The target is rhodocoxin from Betaproteobacteria: MPTIHYILKDGTTREVDAKIGASVMETAIRGNVRGIDAECGGCCSCATCHVYVDDAFADLLPPPDDMESALLDAVAAERRPHSRLSCQLSVTAAFDGLRVRIPETQA

Starting antibody Fv, with heavy (HC) and light (LC) chains each numbered sequentially: VH: EVHLVESGGALVKPGGSLKLSCAASGFTFSRFMMSWVRQTPDKRLEWVATIFPHGSLTYYPDSVKGQFTISRDNAKNTLYLQMSSLKSEDTAMYYCSIRGGYQLDYWGQGTSVTVSS VL: DVLMTQTPLSLPVSLGDQASISCKSSQSLLSSNGNTRLEWYLQKPGQSPKLLVYKVSNLYSGVPDRFSGSGSGTDFTLKISRVEAEDLGTYYCFQSLKFPLAFGGGTKLEIK

Structure prediction before any mutation:
């Protein structure tokens, strides 16, 4: 199973084993990772699951589509070049070791 | 607990206008795109409008474009649908909705609009 | 515009039967981010629609595992392995990839 690394606001890292096909958001909720809100349903309808993808992994991920990109303009924290909605990142085997940084706020 | 409550449905004559409201609670309303969906008497579901969180981006199908206006007041957690030049084809139950996945799918109970002479 | 075609329009069953509902889209629902934006809803009599399945095959919270979604691209299927009375109602597929958003025409699951 791929392991996802969440860098929390305080700088600590949480590692959670992910199932292929689950989202990075769903994996965080299952692993009780703080700072990703449970409000997001995963249908690209909200801006509450924002993460920053580590630069080393950015090219491994498919780019955001137009719907995700429009929602990223509505996130509470600063949108950056490697901002993603974690509900839109469906885990593949290539995600093993993926590092994401949790923003200061989701609201 | 998420709640969506539609109101403002009525019987109106053709050519009339009506404004629907949807009061939202139990979630961070200002962070969600919101939609209106209608169900006609034959039970077909039709998407009729979507508004993005900041309110400046809206979408409509051609069937209601220029006739319906979706808007939101994030300070009041309220979604609106302004309907004008109403036709008999606009007779339906109108729902406001958040279409979610994992843990968030909510539709209100609907508000009924009847357009009849 | 993306057209959504559901078949059959009516599906009479006996309790315990397997049921299968088809949904076809006029364009691929595969997003550039790798997600396929196809959802299934159930509307029971007298209720608002409720989500059953998102992203083709993911069951919404509280949906029993006798439901399964499958498909890719333009062809999608919802299956119920053993129909129970609580499953009766009208099923709708829905695409959320491109505006205008669109539902399928519905499939009424009813007792023979």
């Amino acid at each position: 199973m791929p392991t996802i690394h969440y860098i929390l606001k305080d700088g600590t890292t949480r590692e959670v084993d992910a199932k292929i096909g689950a989202s990075v958001m769903e994996t965080a909720i299952r692993g009780n990772v703080r700072g990703i809100d449970a409000e997001c349903g995963g249908c690209c309808s909200c801006a509450t699951c924002h993460v920053y993808v580590d630069d080393a992994f950015a090219d491994l991920l498919p780019p955001p589509d137009d719907m995700e990109s429009a929602l990223l303009d509505a996130v509470a924290a600063e949108r950056r070049p490697h901002s993603r909605l974690s509900c839109q990142l469906s885990v593949t085997a290539a995600f093993d070791g993926l590092r994401v940084r949790i923003p200061e706020t989701q609201a | 607990e998420v709640h969506l409550v539609e109101s403002g449905g009525a019987l109106v004559k053709p050519g009339g206008s009506l404004k629907l409201s949807c009061a939202a609670s139990g979630f961070t309303f200002s962070r969600f795109m919101m939609s209106w969906v209608r169900q006609t008497p034959d039970k077909r579901l039709e998407w009729v409008a979507t508004i993005f969180p900041h309110g400046s981006l809206t979408y409509y199908p051609d069937s209601v474009k220029g006739q319906f206006t979706i808007s939101r007041d994030n300070a009041k957690n309220t979604l609106y649908l302004q309907m004008s030049s109403l036709k008999s084809e606009d007779t339906a139950m109108y729902y406001c909705s958040i279409r979610g996945g994992y843990q968030l799918d909510y539709w209100g109970q609907g508000t009924s609009v009847t357009v009849s002479s | 515009d993306v057209l959504m075609t559901q078949t059959p329009l009516s599906l009479p069953v006996s309790l315990g039967d397997q049921a299968s509902i088809s949904c076809k889209s006029s364009q691929s629902l595969l997003s550039s981010n790798g997600n396929t934006r196809l959802e299934w809803y159930l509307q029971k009599p007298g209720q608002s629609p409720k989500l059953l399945v998102y992203k083709v095959s993911n069951l919404y919270s509280g949906v029993p595992d006798r439901f399964s979604g499958s498909g890719s691209g333009t062809d999608f299927t919802l299956k119920i392995s053993r129909v129970e009375a609580e499953d009766l109602g009208t099923y709708y597929c829905f695409q959320s990839l491109k505006f205008p958003l669109a539902f399928g025409g519905g499939t009424k699951l009813e007792i023979k």

Every structure and outcome here comes from computational prediction, with no assay behind it.

## Design 1

What does HC T28V+H54T do to the starting antibody?

It underperforms badly in silico. HC Thr28 hydrogen-bonds to target Glu39 through both backbone and side chain, while HC His54 rests against target Ala74. Valine lacks threonine's hydroxyl, but without a reliable model of the edited complex, neither edit can be singled out.

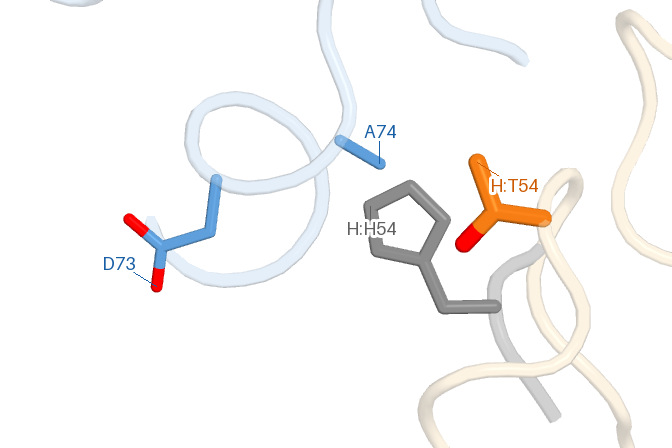
HC H54T beside target Asp73 and Ala74, with the old side chain gray, the new one orange and target residues blue. Here and below, any dashes link polar atoms that lie close in one sampled model; only those that persist from model to model count as bonds in the text.

## Design 2

How does HC F32D+M33Q+F52V with LC S32G fare?

This design falls far below the parent sequence and cannot be placed reliably. HC Phe32 originally covers target Glu39 and Cys46, while HC Met33 and Phe52 meet around target Met67. The edits may put an acid beside an acid and thin the hydrophobic contact, though their effects cannot be separated.

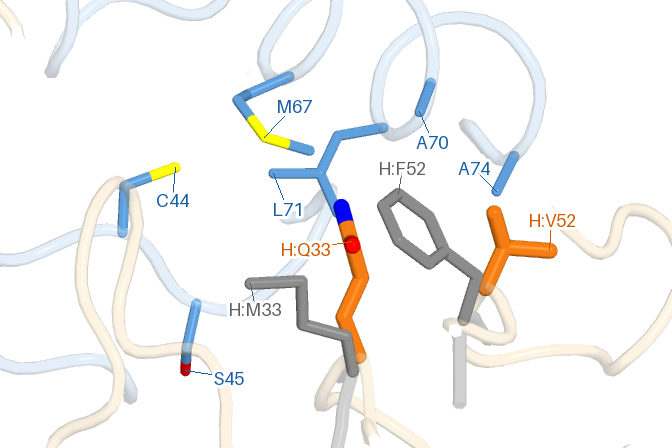
HC M33Q+F52V near target Ser45, Met67, Ala70 and Leu71.

## Design 3

What follows from HC G101R+L104I with LC S32T+F99Y?

The combination strongly underperforms in silico, leaving the binding geometry uncertain. Three of the original residues only graze the target, but LC Phe99 lies against target Met67. An added hydroxyl might suit that nonpolar neighbor poorly, or HC Arg101 might crowd the space glycine leaves open.

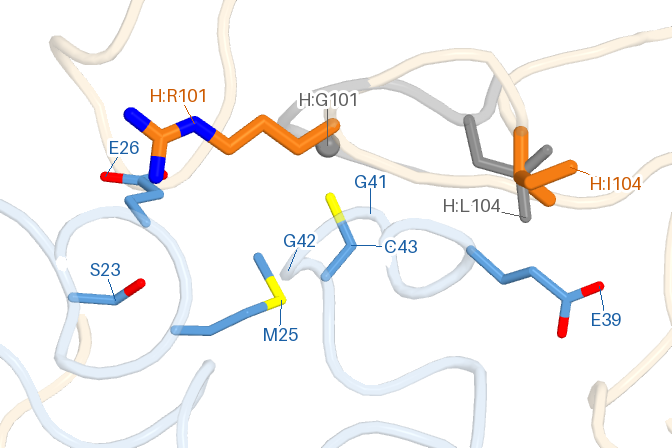
HC G101R+L104I overlaid on the parent sequence's pose, near target Glu39, Gly41 and Cys43.

## Design 4

What is the effect of LC S31Y+F99L?

It causes a large computed loss, with no dependable pose. LC Ser31 hydrogen-bonds to target Asp65, and tyrosine would hold its hydroxyl much farther out. Leucine also replaces the ring against target Met67. Either change could be responsible.

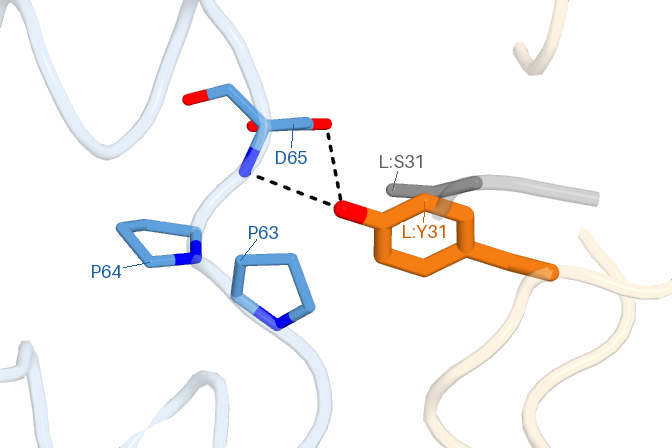
LC S31Y beside target Pro63, Pro64 and Asp65.

## Design 5

How does LC S32G behave alone?

It underperforms in silico, and its placement is unresolved. LC Ser32 merely brushes target Pro62 through Asp65, so contacts do not explain the loss. Glycine may make the antibody loop too flexible.

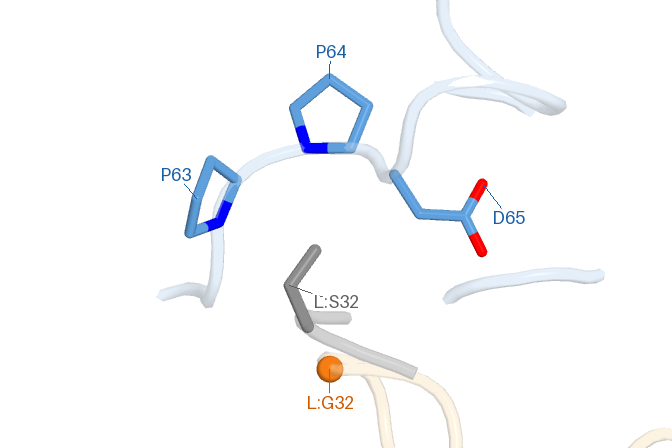
LC S32G near target Pro63, Pro64 and Asp65.

## Design 6

What happens when LC N33Q lengthens an amide side chain?

The design underperforms the parent sequence. LC Asn33 hydrogen-bonds to target Glu68 and Gln88. An extra methylene could misalign the amide, although no trustworthy structure is available to confirm this.

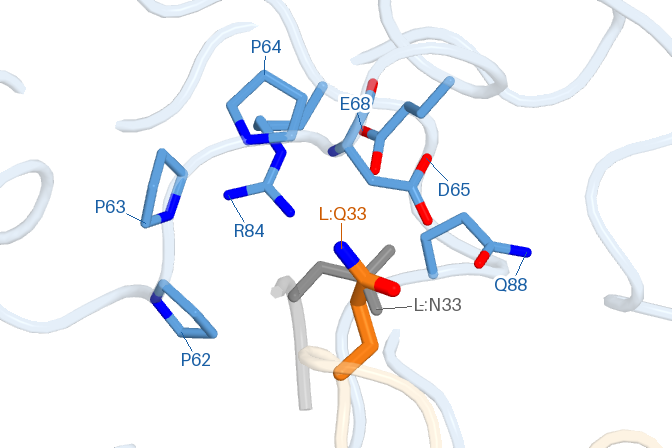
LC N33Q near target Asp65, Glu68 and Gln88.

## Design 7

How does HC F52I+H54T compare?

The pair outperforms in silico and is carried forward as the parent sequence. HC Phe52 touches target Met67, Ala70 and Leu71, whereas isoleucine meets Ala70, Asp73 and Ala74 on the same helix. HC Thr54 retains the contact with target Ala74, and HC Leu57 and Tyr59 now reach target Asp73 and Ala70, respectively.

Smaller, branched side chains may let this loop settle against the helix, outweighing hydrogen bonds lost to target Glu39, Gly41 and Glu68. Neither edit is tested alone.

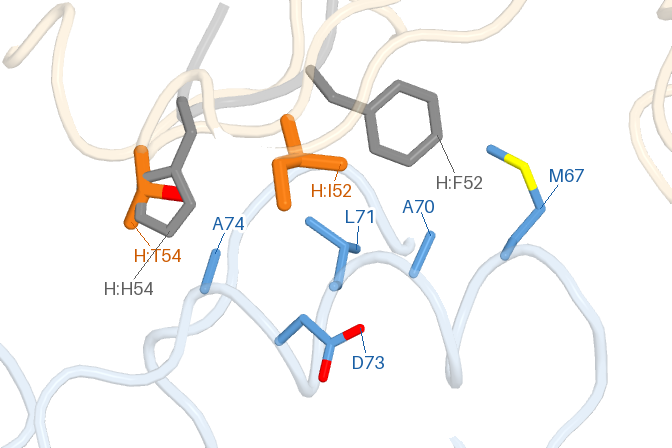
HC F52I+H54T along target Met67, Ala70, Leu71, Asp73 and Ala74.

## Design 8

What comes of adding rings through HC L57F with LC S32Y?

Together they underperform in silico. HC Phe57 contacts target Asp73 just as leucine does, while LC Tyr32 leans on target Pro63 in place of serine's hydrogen bond to its backbone. Losing that bond may matter more than the contacts LC Phe99 gains with target Asp66.

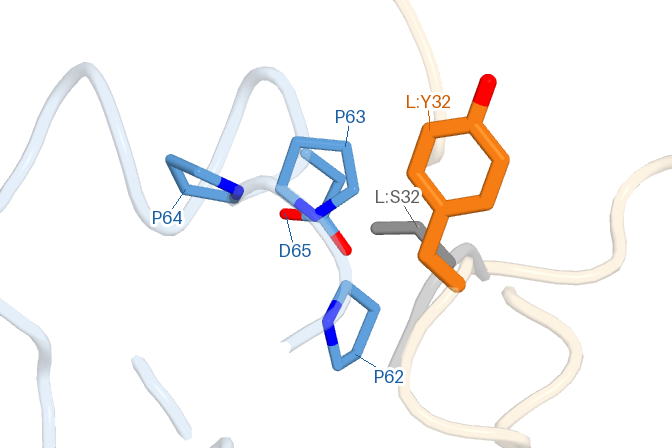
LC S32Y beside target Pro62 through Asp65.

## Design 9

Where does LC N33S leave the design?

It ends up behind the parent sequence. Serine trades asparagine's hydrogen bond to target Gln88 for simple packing and a backbone bond to target Ser90. Despite gains nearby, LC Ser31 also loses its bond to target Asp65. Taken with LC N33Q, this suggests that asparagine has the most suitable reach.

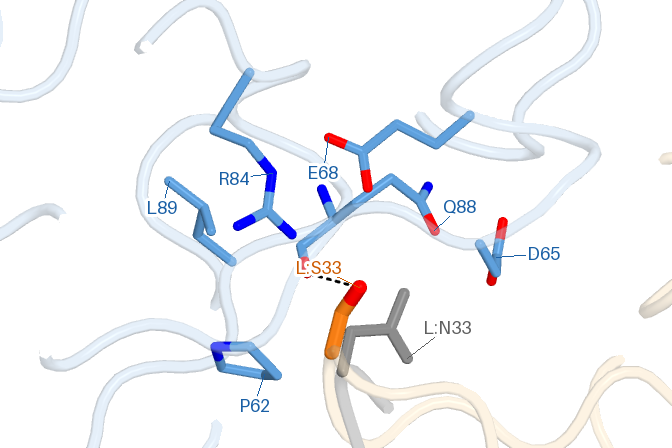
LC N33S near target Asp65, Glu68 and Gln88.

## Design 10

What does HC R31N+T54Q+R99T+G101I produce?

The result underperforms in silico. HC Arg31's salt bridges to target Asp37 and Glu39 give way to a neutral hydrogen bond with Glu39, and HC Thr99 largely loses arginine's contact with target Met67. HC Gln54 and Ile101 add bonds to the target backbone at Ala74 and Cys43, apparently without compensating.

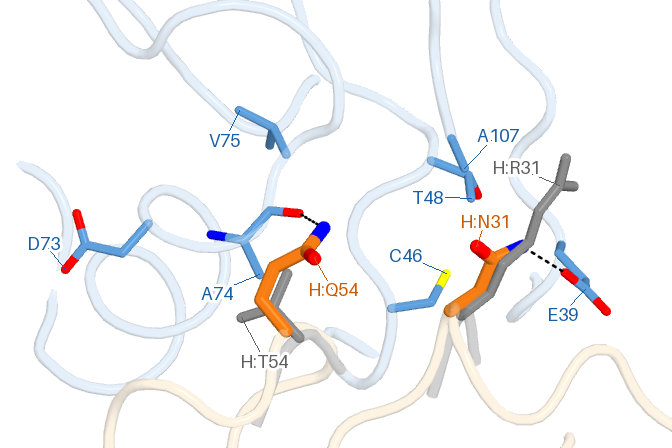
HC R31N+T54Q with target Glu39, Thr48 and Ala74.

## Design 11

How does HC F32G+T54P+Y59V with LC R37N turn out?

It underperforms by a wide margin, and no convincing complex emerges. Glycine deletes the HC Phe32 ring that covers target Glu39, Cys40 and Cys46, and asparagine cannot keep LC Arg37's salt bridge to target Asp65. The other edits may disturb the loop facing target Ala70 and Ala74, so the cause remains open.

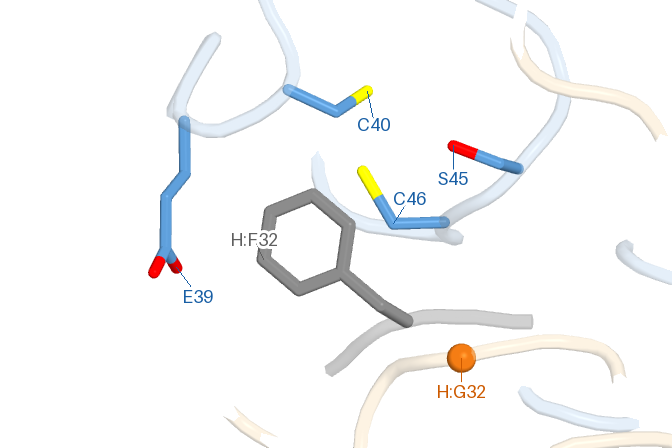
HC F32G near target Glu39, Cys40, Ser45 and Cys46.

## Design 12

What about HC F32I+P53Q+G101R with LC L97A?

The computed drop is steep and the pose uncertain. HC Phe32 again loses its ring, while flexible, polar glutamine replaces HC Pro53 against nonpolar target Leu71 and Ala74. Both are plausible costs, but the edits at the lightly contacting HC Gly101 and LC Leu97 could contribute too.

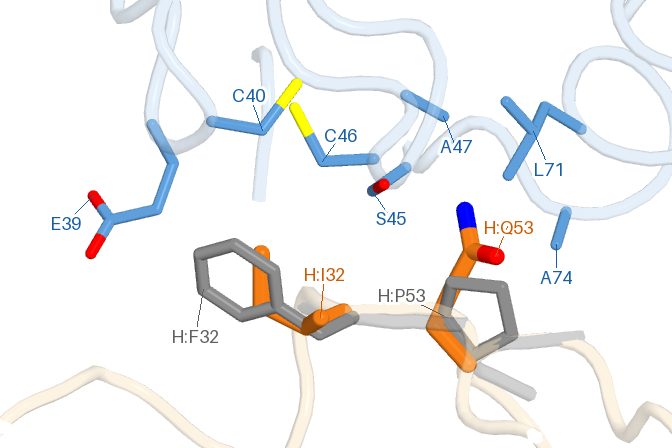
HC F32I+P53Q near target Glu39, Cys46, Leu71 and Ala74.

## Design 13

What difference does HC R31H make?

The design roughly ties in silico, so arginine stays. Histidine gives up the salt bridges to target Asp37 and Glu39, but hydrogen-bonds to Glu39 and still touches target Thr48 and Ala107. HC Thr28 loses its own bond to target Glu39. A full positive charge seems dispensable here.

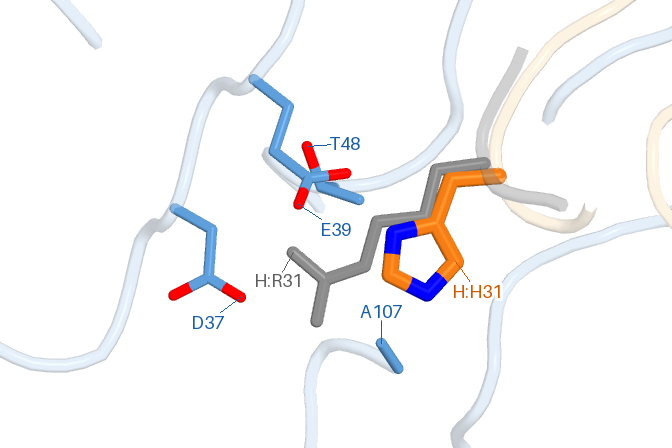
HC R31H among target Asp37, Glu39, Thr48 and Ala107.

## Design 14

How does the antibody respond to HC Y102L?

It outperforms in silico, and the edit joins the parent sequence. Tyrosine lies against target Gly42 and Cys43, whereas leucine makes no persistent contact. The contacts do not explain the gain; perhaps the large ring fits awkwardly against this target loop.

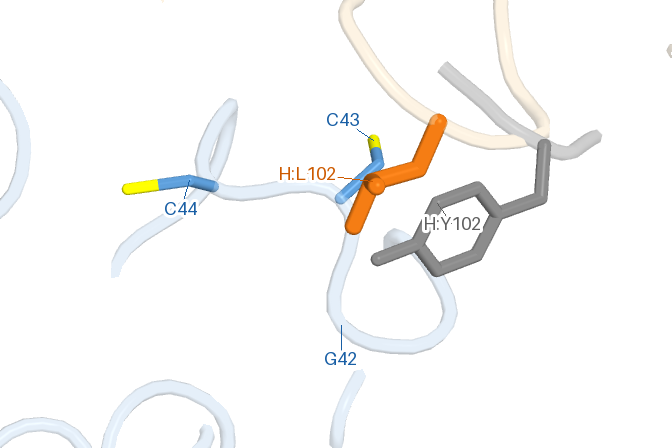
HC Y102L near target Gly42, Cys43 and Cys44, with the earlier antibody overlaid on the edited design's pose.

## Design 15

What results from HC T28V+L102K with LC R37Y+S96Y?

This set outperforms in silico, and all four edits are kept. LC Tyr37 preserves arginine's hydrogen bond to target Gln88 but drops its salt bridge to Asp65 and its packing against Cys44 and Met67. LC Leu97 gains contact with target Asp65, while HC Arg31 and LC Ser32 lose some contacts.

Like their predecessors, HC Val28 and LC Tyr96 only skim the target, and HC Lys102 has no stable partner. These contacts reveal no clear source for the gain.

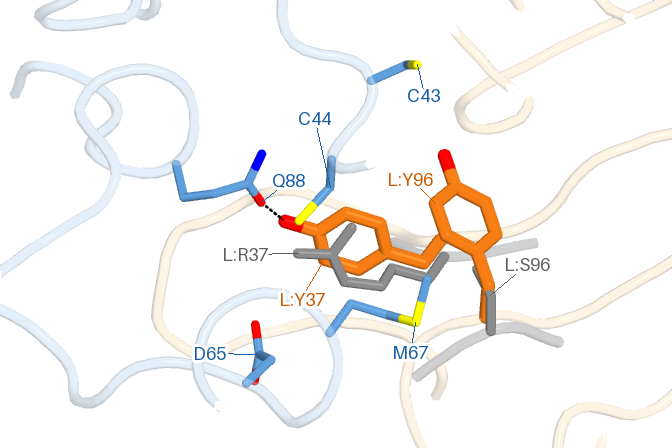
LC R37Y+S96Y near target Cys44, Asp65, Met67 and Gln88.

## Design 16

How does HC I52Y+P53F with LC S32A+L97P perform?

It underperforms severely in silico, without a credible pose. HC Ile52 and Pro53 fit against the target helix around Ala74, where two aromatic rings may be too bulky. Proline could also distort the loop where LC Leu97 meets target Asp65.

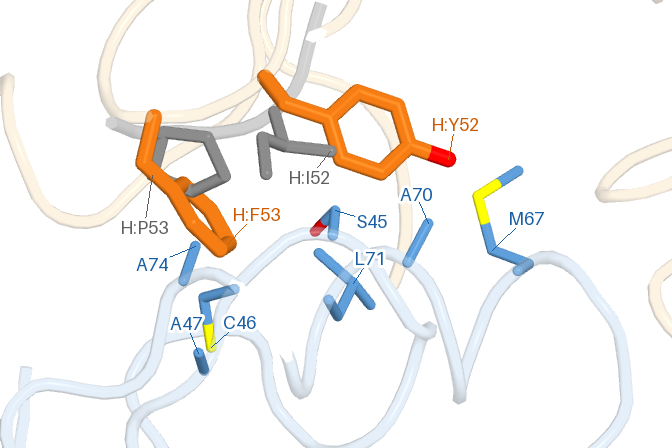
HC I52Y+P53F near target Met67, Ala70, Leu71 and Ala74.

## Design 17

What does LC V56A change?

Performance stays about level, and the edit is not kept. Neither side chain holds a contact with the target, which fits the neutral result. HC Arg31 regains its salt bridge to target Asp37 without evident benefit.

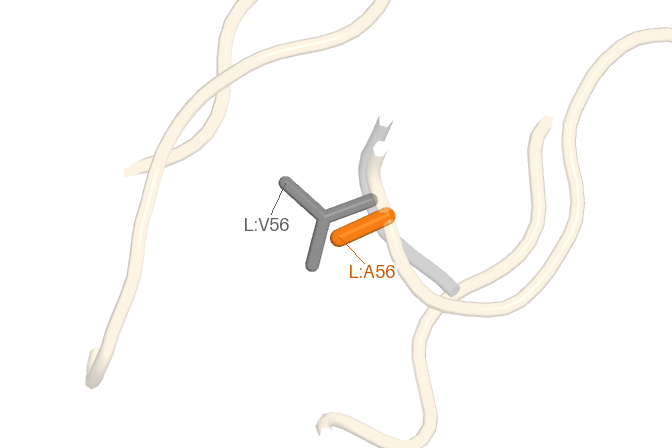
LC V56A, with no target residue close enough to draw.

## Design 18

What happens with LC S31N?

The design underperforms sharply in silico. Asparagine retains serine's hydrogen bond to target Asp65, and LC Asn33 gains one to target Ser90. However, LC Leu97 loses contact with target Asp65, and LC Phe99 loses its packing and backbone bond with target Asp66. The larger residue may nudge this acidic stretch away from the neighboring antibody loop.

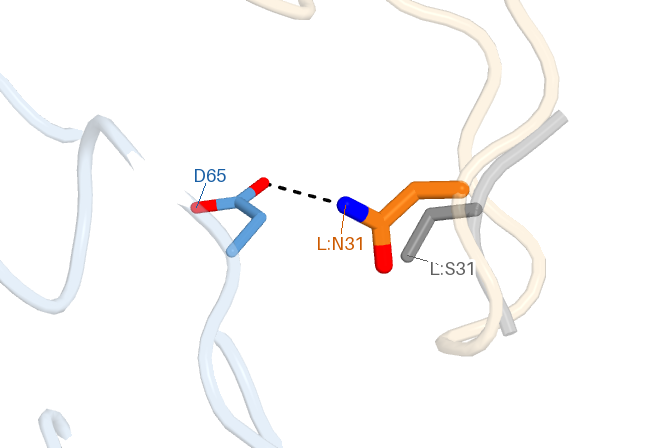
LC S31N beside target Asp65.

## What the predictions favor

Design 15 is best overall and far outperforms the start in silico, carrying HC T28V+F52I+H54T+Y102K and LC R37Y+S96Y: VH: EVHLVESGGALVKPGGSLKLSCAASGFVFSRFMMSWVRQTPDKRLEWVATIIPTGSLTYYPDSVKGQFTISRDNAKNTLYLQMSSLKSEDTAMYYCSIRGGKQLDYWGQGTSVTVSS VL: DVLMTQTPLSLPVSLGDQASISCKSSQSLLSSNGNTYLEWYLQKPGQSPKLLVYKVSNLYSGVPDRFSGSGSGTDFTLKISRVEAEDLGTYYCFQYLKFPLAFGGGTKLEIK

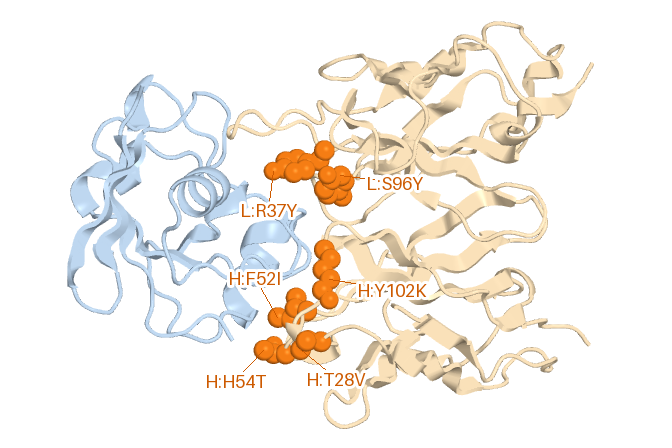
The final complex, with the target pale blue, the antibody pale orange and side chains that differ from the start as orange spheres.

Against the target helix from Met67 to Ala74, the predictions favor compact side chains at HC Ile52, Pro53 and Thr54, supported by HC Leu57 and Tyr59. Hydrophobic HC Met33, LC Phe99 and LC Leu101 surround target Met67. On the target loop from Glu39 to Cys46, they favor aromatic HC Phe32, backbone bonds from HC Met33 and Arg99 to target Ser45, and arginine or histidine at HC 31 facing target Glu39.

The light chain's polar contacts appear sensitive to size: small LC Ser31 for target Asp65, serine at LC 32, and LC Asn33 alongside Tyr37 for target Gln88. The predictions discourage resizing LC 31 to 33 or keeping tyrosine at HC 102. Less certainly, since these edits come in groups, they also discourage removing the HC Phe32 ring or placing aromatics at both HC 52 and 53.